Engineer: The binder covers a β-strand edge and the neighbouring sheet face of the organic solvent tolerance-like N-terminal domain-containing protein from Sulfurimonas sp.

Target: MLGSAATRYSNRYTVQNIDYTDNEKEEYIANMKAQHGIYKDNIVTLSGNVAYVRDDGLTFKTQKAVYKKKTSSVVSDVGYVAYLNDSIIKGSYIRYNNKKNRIFSKNVRAKIELQER

Starting 94-residue minibinder: MKKLIVEINIDGDTLIDRSTIISIARSIYNAFKGGEETVTFTVSPPSSDKNGSSFSSSDLLGLLLYLLSNGSLEALEELLKELEEEEEEEEEEQ

In silico complex, binder last:
């Protein structure tokens, strides 16, 4: 995890200007950016122009996201947007739980472009 | 040359039964193959008359994410084959 500034308290860390790259997966490389982060008890809370970008082009943006490393789960209870190519998905809430293989969202608006060549 | 714009609007939760997801995917496939320019779905889960939720997982958002990632008719056709094969679930038919 890379940031421009980090502060340690007795039981947590705060980081500014997060820029983290996960390249351990063979399928893609992912980057995470955020203006602010708090790490405590294996839970990462990101806020401020949170952006998750994969090298296949998938981009997910929100203003707040809570990531639990232990369960590989993500929740955003503020609006989010996902992009790839000319397609877009928006929603007011999203929860992804990798262990239960569940994706849950609310008030989804999507515009997907399919193109034949 | 040709493109299909799929618009999907979900009012409320994305917990949708599997048969509805397959029907939507098939409709998208047929619309694109038939030369339509746009297809629009409005999905509202006001009929929560089924308790017990045997289909507690929502694949509609998963379908959208899959299409977002691949965005092609070929990818949709492959997804439909997989979904329909799981629906049949036959061991003895060879």
């Amino acid at each position: 995890m890379l940031g421009s500034a980090a502060t340690r308290y007795s039981n947590r860390y705060t980081v500014q200007n997060i820029d983290y790259t996960d390249n351990e997966k063979e399928e893609y490389i992912a980057n995470m950016k955020a203006q602010h982060g708090i790490y405590k008890d294996n839970i990462v809370t990101l806020s401020g122009n949170v952006a998750y970008v994969r090298d296949d082009g998938l981009t997910f943006k929100t203003q707040k996201a809570v990531y639990k490393k232990k369960t590989s789960s993500v929740v955003s209870d503020v609006g989010y947007v996902a992009y790839l190519n000319d397609s877009i998905i928006k929603g007011s809430y999203i929860r992804y739980n990798n262990k239960k293989n569940r994706i849950f969202s609310k008030n989804v608006r999507a515009k997907i472009e399919l193109q034949e060549r | 040359m040709k493109k299909l714009i799929v618009e999907i609007n979900i009012d409320g939760d994305t917990l949708i039964d599997r048969s509805t997801i397959i029907s939507i995917a098939r409709s998208i496939y047929n619309a694109f193959k038939g030369g339509e320019e746009t297809v629009t779905f409005t999905v509202s889960p006001p009929s929560s008359d089924k308790n017990g939720s045997s289909f507690s997982s929502s694949d509609l958002l998963g379908l959208l994410l899959y299409l977002l990632s691949n965005g092609s008719l070929e990818a949709l056709e492959e997804l439909l084959k997989e979904l329909e094969e799981e629906e049949e679930e036959e061991e003895e038919e060879q």

Analyst: These structures are models, so every effect on binding is a prediction rather than a measurement.

Engineer: The first mutant changes the binder's I to F at position 5 and L to I at position 68. I5, in strand 1, touches target K111; L68, in helix 3, touches target L84 and S87. What happens to affinity?

Analyst: Predicted affinity holds steady. F5 shifts to target E113, while I68 adds target I89 and I112. Both stay hydrophobic, which may explain the tolerance. The starting sequence remains the working design.

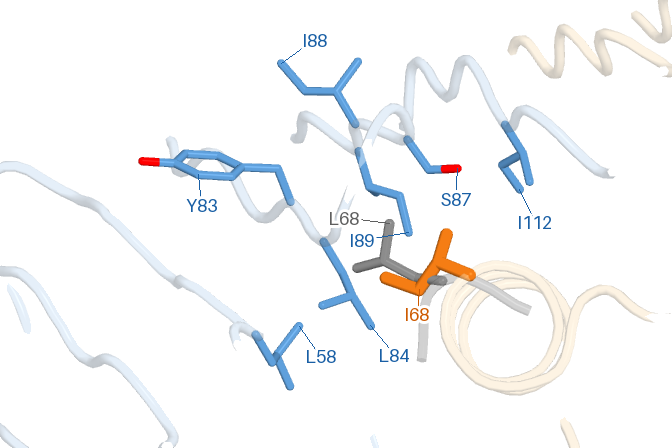
L to I at position 68 near target L84, S87, I89 and I112, with the old side chain gray, the new orange and target residues blue. In every panel, a dashed line is a polar contact in that particular model; the text counts only contacts that most of the models share.

Engineer: Categorise I to D at position 8 with D to E at position 13. I8 makes a backbone hydrogen bond with target A110, and loop residue D13 touches target F104.

Analyst: Sharply affinity-reducing in the prediction, with no reliable placement of the binder. Aspartate favors strands poorly and may disrupt pairing, though either edit could be responsible.

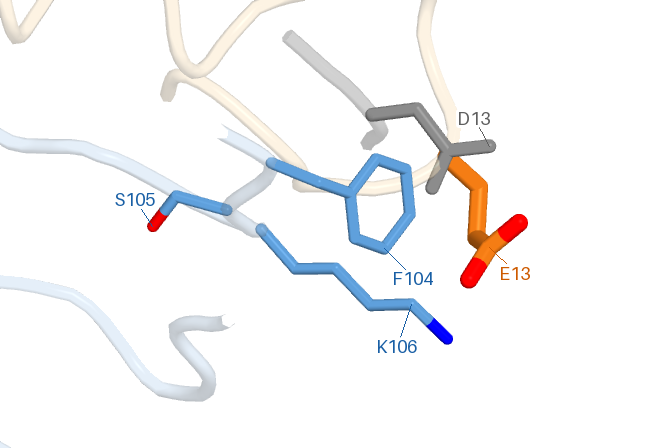
D to E at position 13, overlaid on the working design's pose, near target F104, S105 and K106.

Engineer: Are I to M at position 10 and T to D at position 14 tolerated? I10 touches target V108 and hydrogen-bonds through its backbone to V108 and R109. T14 bonds to target S105 and touches V108.

Analyst: Yes, with predicted affinity about unchanged, so neither is adopted. M10 adds target K106, while D14 loses V108 and a hydrogen bond to S105. Their backbone pairing survives, which probably matters more.

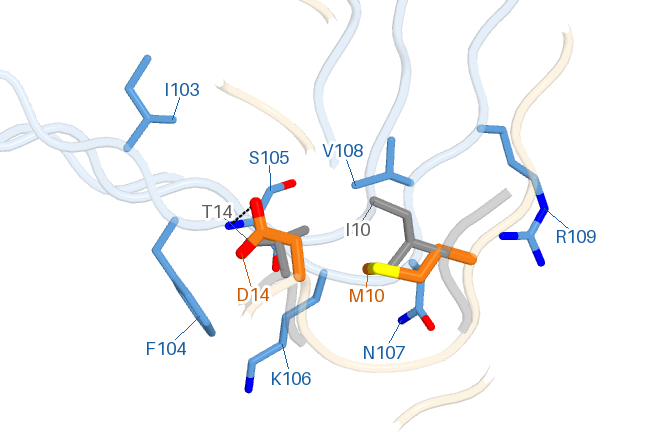
I to M at position 10 and T to D at position 14, near target S105, K106 and V108.

Engineer: Is D to S at position 11 with L to H at position 65 an improvement? D11 forms a salt bridge with target R109; L65, in helix 3, touches target I103.

Analyst: No, a large predicted regression, leaving the binding mode uncertain. Serine gives up the charge pair and histidine brings polarity to a greasy patch; either could be costly.

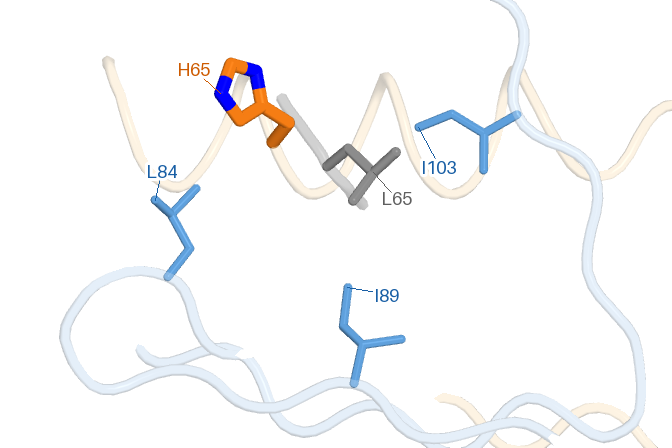
L to H at position 65, near target L84, I89 and I103.

Engineer: Does K to V at position 3 with L to A at position 76 hurt or help? K3 touches target Q115; L76, in helix 4, has no consistent target partner.

Analyst: It is predicted to hurt badly, and no dependable complex emerges. The contacts explain little, though alanine might leave a cavity within the binder.

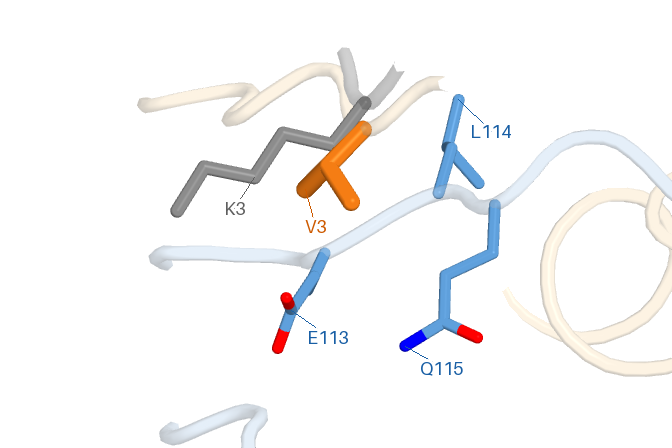
K to V at position 3, near target E113, L114 and Q115.

Engineer: Is binding better after L to F at position 15 and F to M at position 32? Loop residue L15 touches target F104; F32, in helix 1, touches target L114, Q115 and E116.

Analyst: No, it's predicted to be worse. Both keep their partners, so contacts don't explain it. Flexible methionine may fit less snugly than a flat ring.

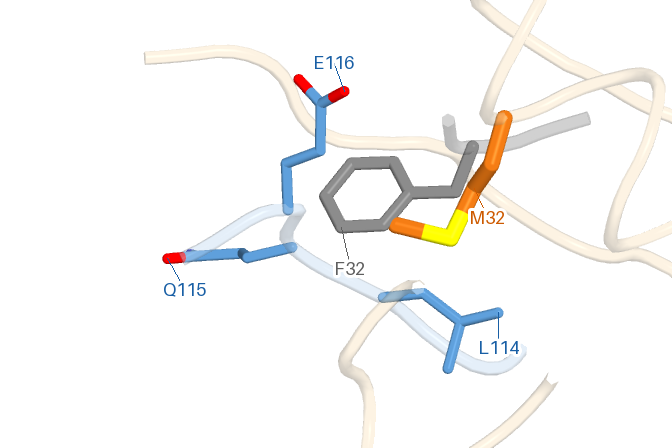
F to M at position 32, near target L114, Q115 and E116.

Engineer: What do I to D at position 10 and G to F at position 12 do? I10 pairs with and touches target V108; loop residue G12 makes backbone hydrogen bonds to target N107.

Analyst: They greatly lower predicted affinity, and the binder has no trustworthy position. A charge beside V108 could be unfavorable, or the loop may need glycine's backbone freedom.

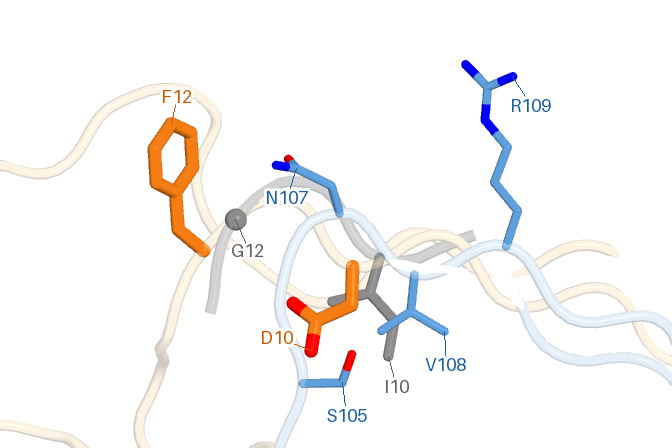
I to D at position 10 and G to F at position 12, near target N107, V108 and R109.

Engineer: Categorise S to Y at position 58 with L to M at position 61. Loop residue S58 grazes target I103; L61, in helix 3, touches target I89, I94 and I103.

Analyst: Affinity-enhancing as modelled, and this becomes the working design. M61 lies against target I103, S105 and V108, and binder L68 gains target I89 and I112. Y58 has no lasting target contact. Methionine may let the helix settle better, but neither edit is isolated.

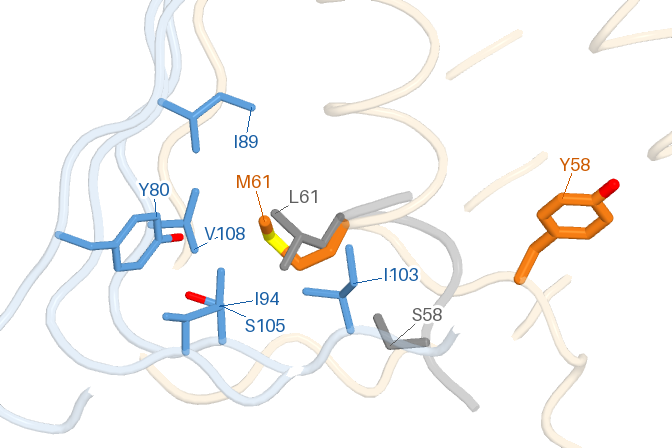
S to Y at position 58 and L to M at position 61, near target I103, S105 and V108.

Engineer: Are K to R at position 2 and I to V at position 10 tolerated? K2's backbone bonds to target E116; I10 still touches target V108 and bonds to V108 and R109.

Analyst: Yes, and predicted affinity even improves, so the working design takes both. R2 and V10 keep those contacts, while binder M61 loses target V108. Valine suits strands, but the contacts offer no clear explanation.

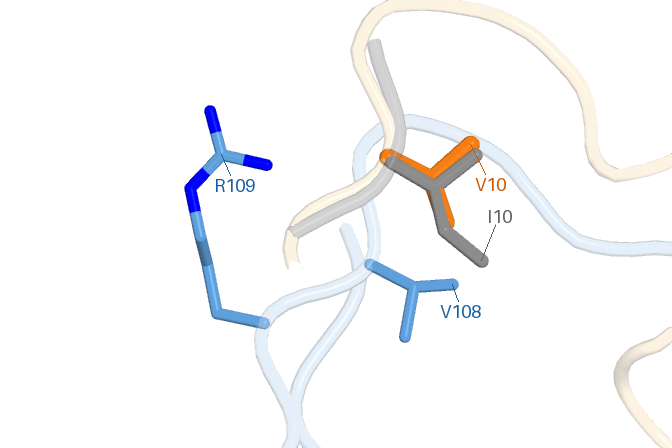
I to V at position 10, near target V108 and R109.

Engineer: Is V to P at position 6 with I to F at position 8 an improvement? Their backbones pair with target I112 and A110 respectively, and V6 touches target L114.

Analyst: No, a severe predicted regression, without a credible docked arrangement. Proline lacks the amide hydrogen needed for strand pairing, and phenylalanine may add crowding.

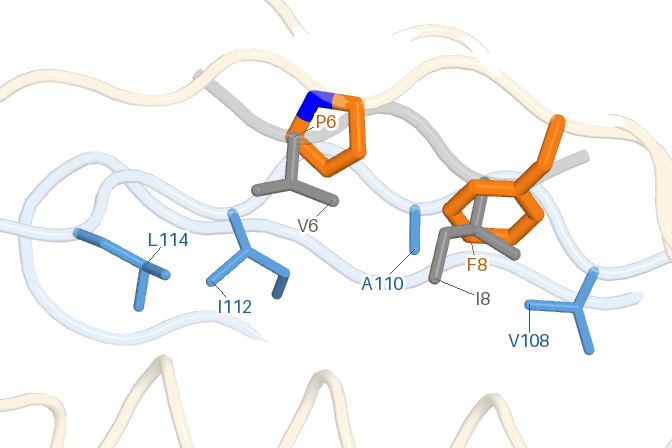
V to P at position 6 and I to F at position 8, overlaid on the working design's pose, near target A110, I112 and L114.

Engineer: Does L to F at position 4 with L to K at position 76 hurt or help? L4's backbone pairs with target L114, which L76 only brushes.

Analyst: It hurts greatly in the prediction. Both new side chains touch target L114, but binder V6 and F32 lose it. The ring may displace them, or lysine may unsettle the binder's core.

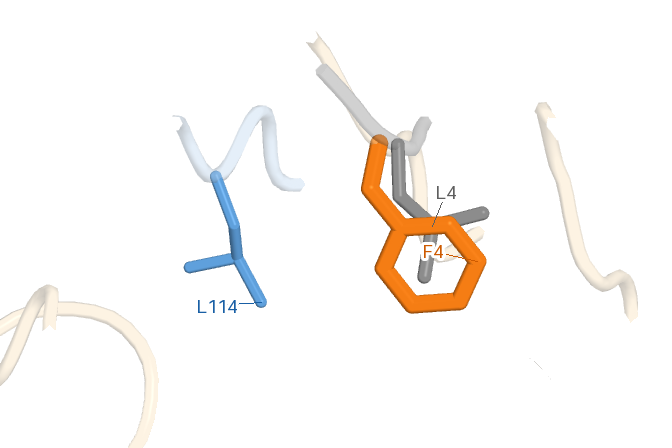
L to F at position 4, near target L114.

Engineer: Is binding better after L to F at position 67 and L to S at position 73? L67, in helix 3, touches target L114. L73, in helix 4, touches target E116 and bonds to Q115's backbone.

Analyst: No, predicted binding is worse. F67 keeps L114, but S73 only skims its partners, and binder L68 loses target Y83, I89 and I112. Added bulk or the lost leucine may shift the helices.

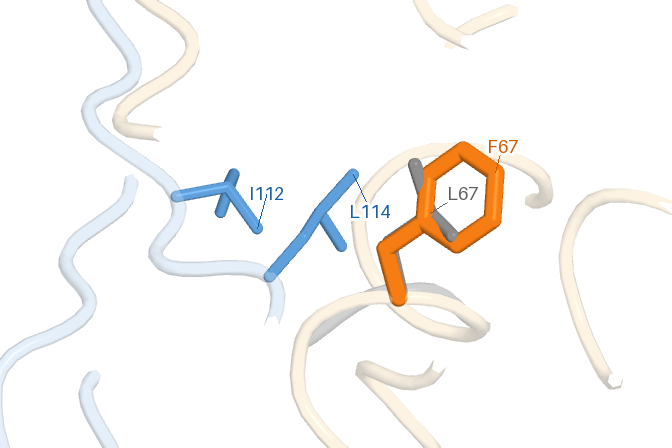
L to F at position 67, near target I112 and L114.

Engineer: What do L to M at position 15 and L to E at position 68 do? L15 touches target F104; L68 now touches target Y83, L84, S87, I89 and I112.

Analyst: They lower predicted affinity. M15 keeps F104, but E68 retains only L84 and I112. Charge probably suits this largely hydrophobic patch poorly, whereas isoleucine was tolerated earlier.

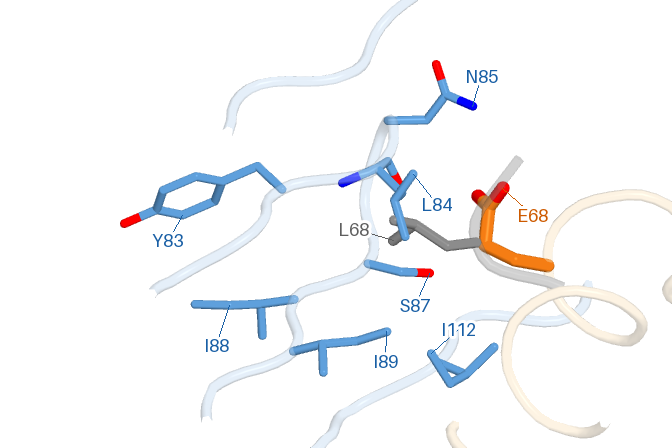
L to E at position 68, near target Y83, L84, S87, I89 and I112.

Engineer: Categorise F to I at position 32 with L to F at position 76. F32 spans target L114, Q115 and E116; L76 just reaches target L114.

Analyst: Predicted to be affinity-reducing. I32 keeps only a glancing contact with L114, F76 has no regular partner, and binder E7 loses its salt bridge to target K111. Isoleucine may lack the ring's reach, though position 76 could also contribute.

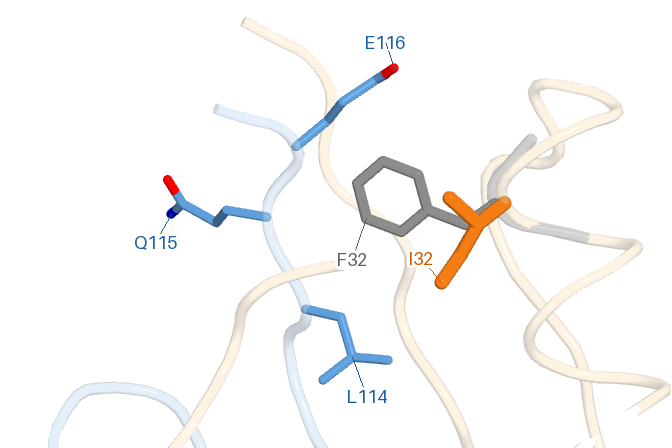
F to I at position 32, near target L114, Q115 and E116.

Engineer: Are E to I at position 7 and G to N at position 62 tolerated? E7, in strand 1, forms a salt bridge with target K111; G62, in helix 3, has no stable target contact.

Analyst: Yes, and predicted affinity rises, making this the working design. I7 gives up the bridge and just brushes target A110, while N62 hydrogen-bonds to target N101's backbone. That bond, or isoleucine's preference for strands, may outweigh the loss.

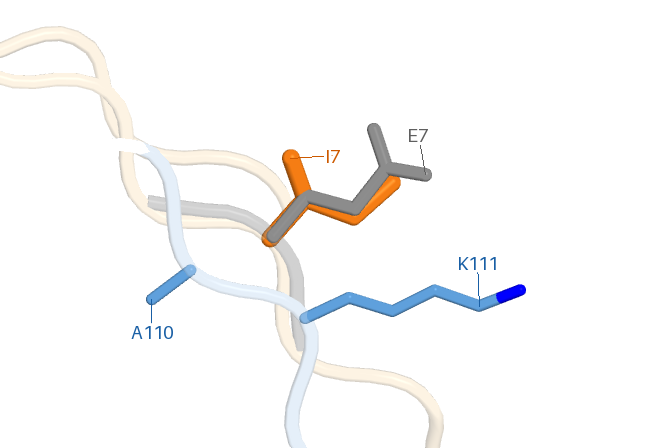
E to I at position 7, near target A110 and K111.

Engineer: Is V to I at position 6 with Y to A at position 58 an improvement? V6 pairs with target I112 and touches L114; Y58 has no persistent target partner.

Analyst: No, a predicted regression. I6 keeps its contacts and A58 gains none, but binder L68 loses target Y83 and I89. Extra bulk at 6, or less internal support from 58, might reposition helix 3.

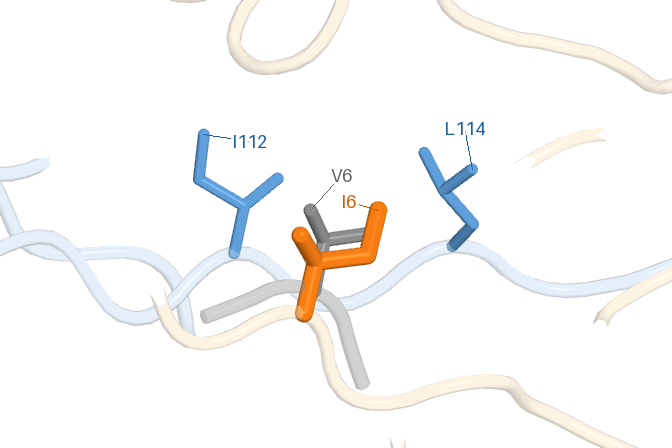
V to I at position 6, near target I112 and L114.

Engineer: Where does the working design stand?

Analyst: The best overall carries R2, I7, V10, Y58, M61 and N62. It is predicted to bind far better than the start, with a confidently modelled interface.

Final sequence: MRKLIVIINVDGDTLIDRSTIISIARSIYNAFKGGEETVTFTVSPPSSDKNGSSFSSYDLMNLLLYLLSNGSLEALEELLKELEEEEEEEEEEQ

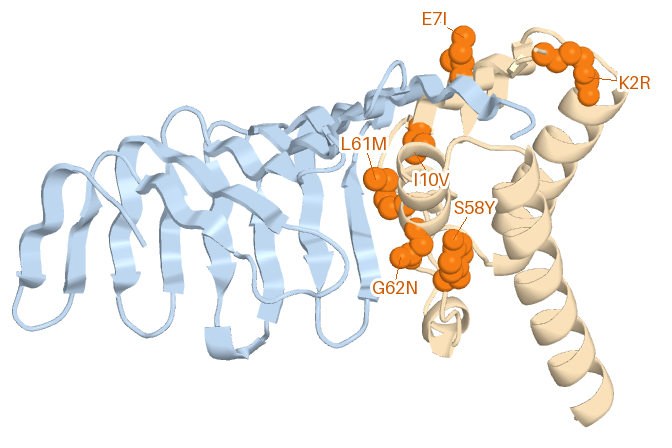
The final complex, with the target pale blue, the binder pale orange and side chains differing from the start as orange spheres.

Engineer: What does this target want from a binder?

Analyst: The predictions favor a strand whose positions 4, 6, 8 and 10 pair with target L114, I112, A110 and V108, using aliphatic side chains such as valine at 6 and 10. Binder D11 offers an acid to target R109, followed by glycine at 12 and leucine at 15 against target F104.

On the sheet face, they favor hydrophobic binder residues at 61, 65, 67 and 68, covering target L84, I89, I103 and I112. Binder F32 and L73 supply nonpolar bulk around target L114 to E116, while binder D59 and N62 make polar contacts with target R102 and N101.

They disfavor proline, aspartate or large rings at the strand's pairing positions, polar residues at 65 or 68, and replacing binder F32 or L76. Because the edits come in pairs, each single-position preference remains an inference.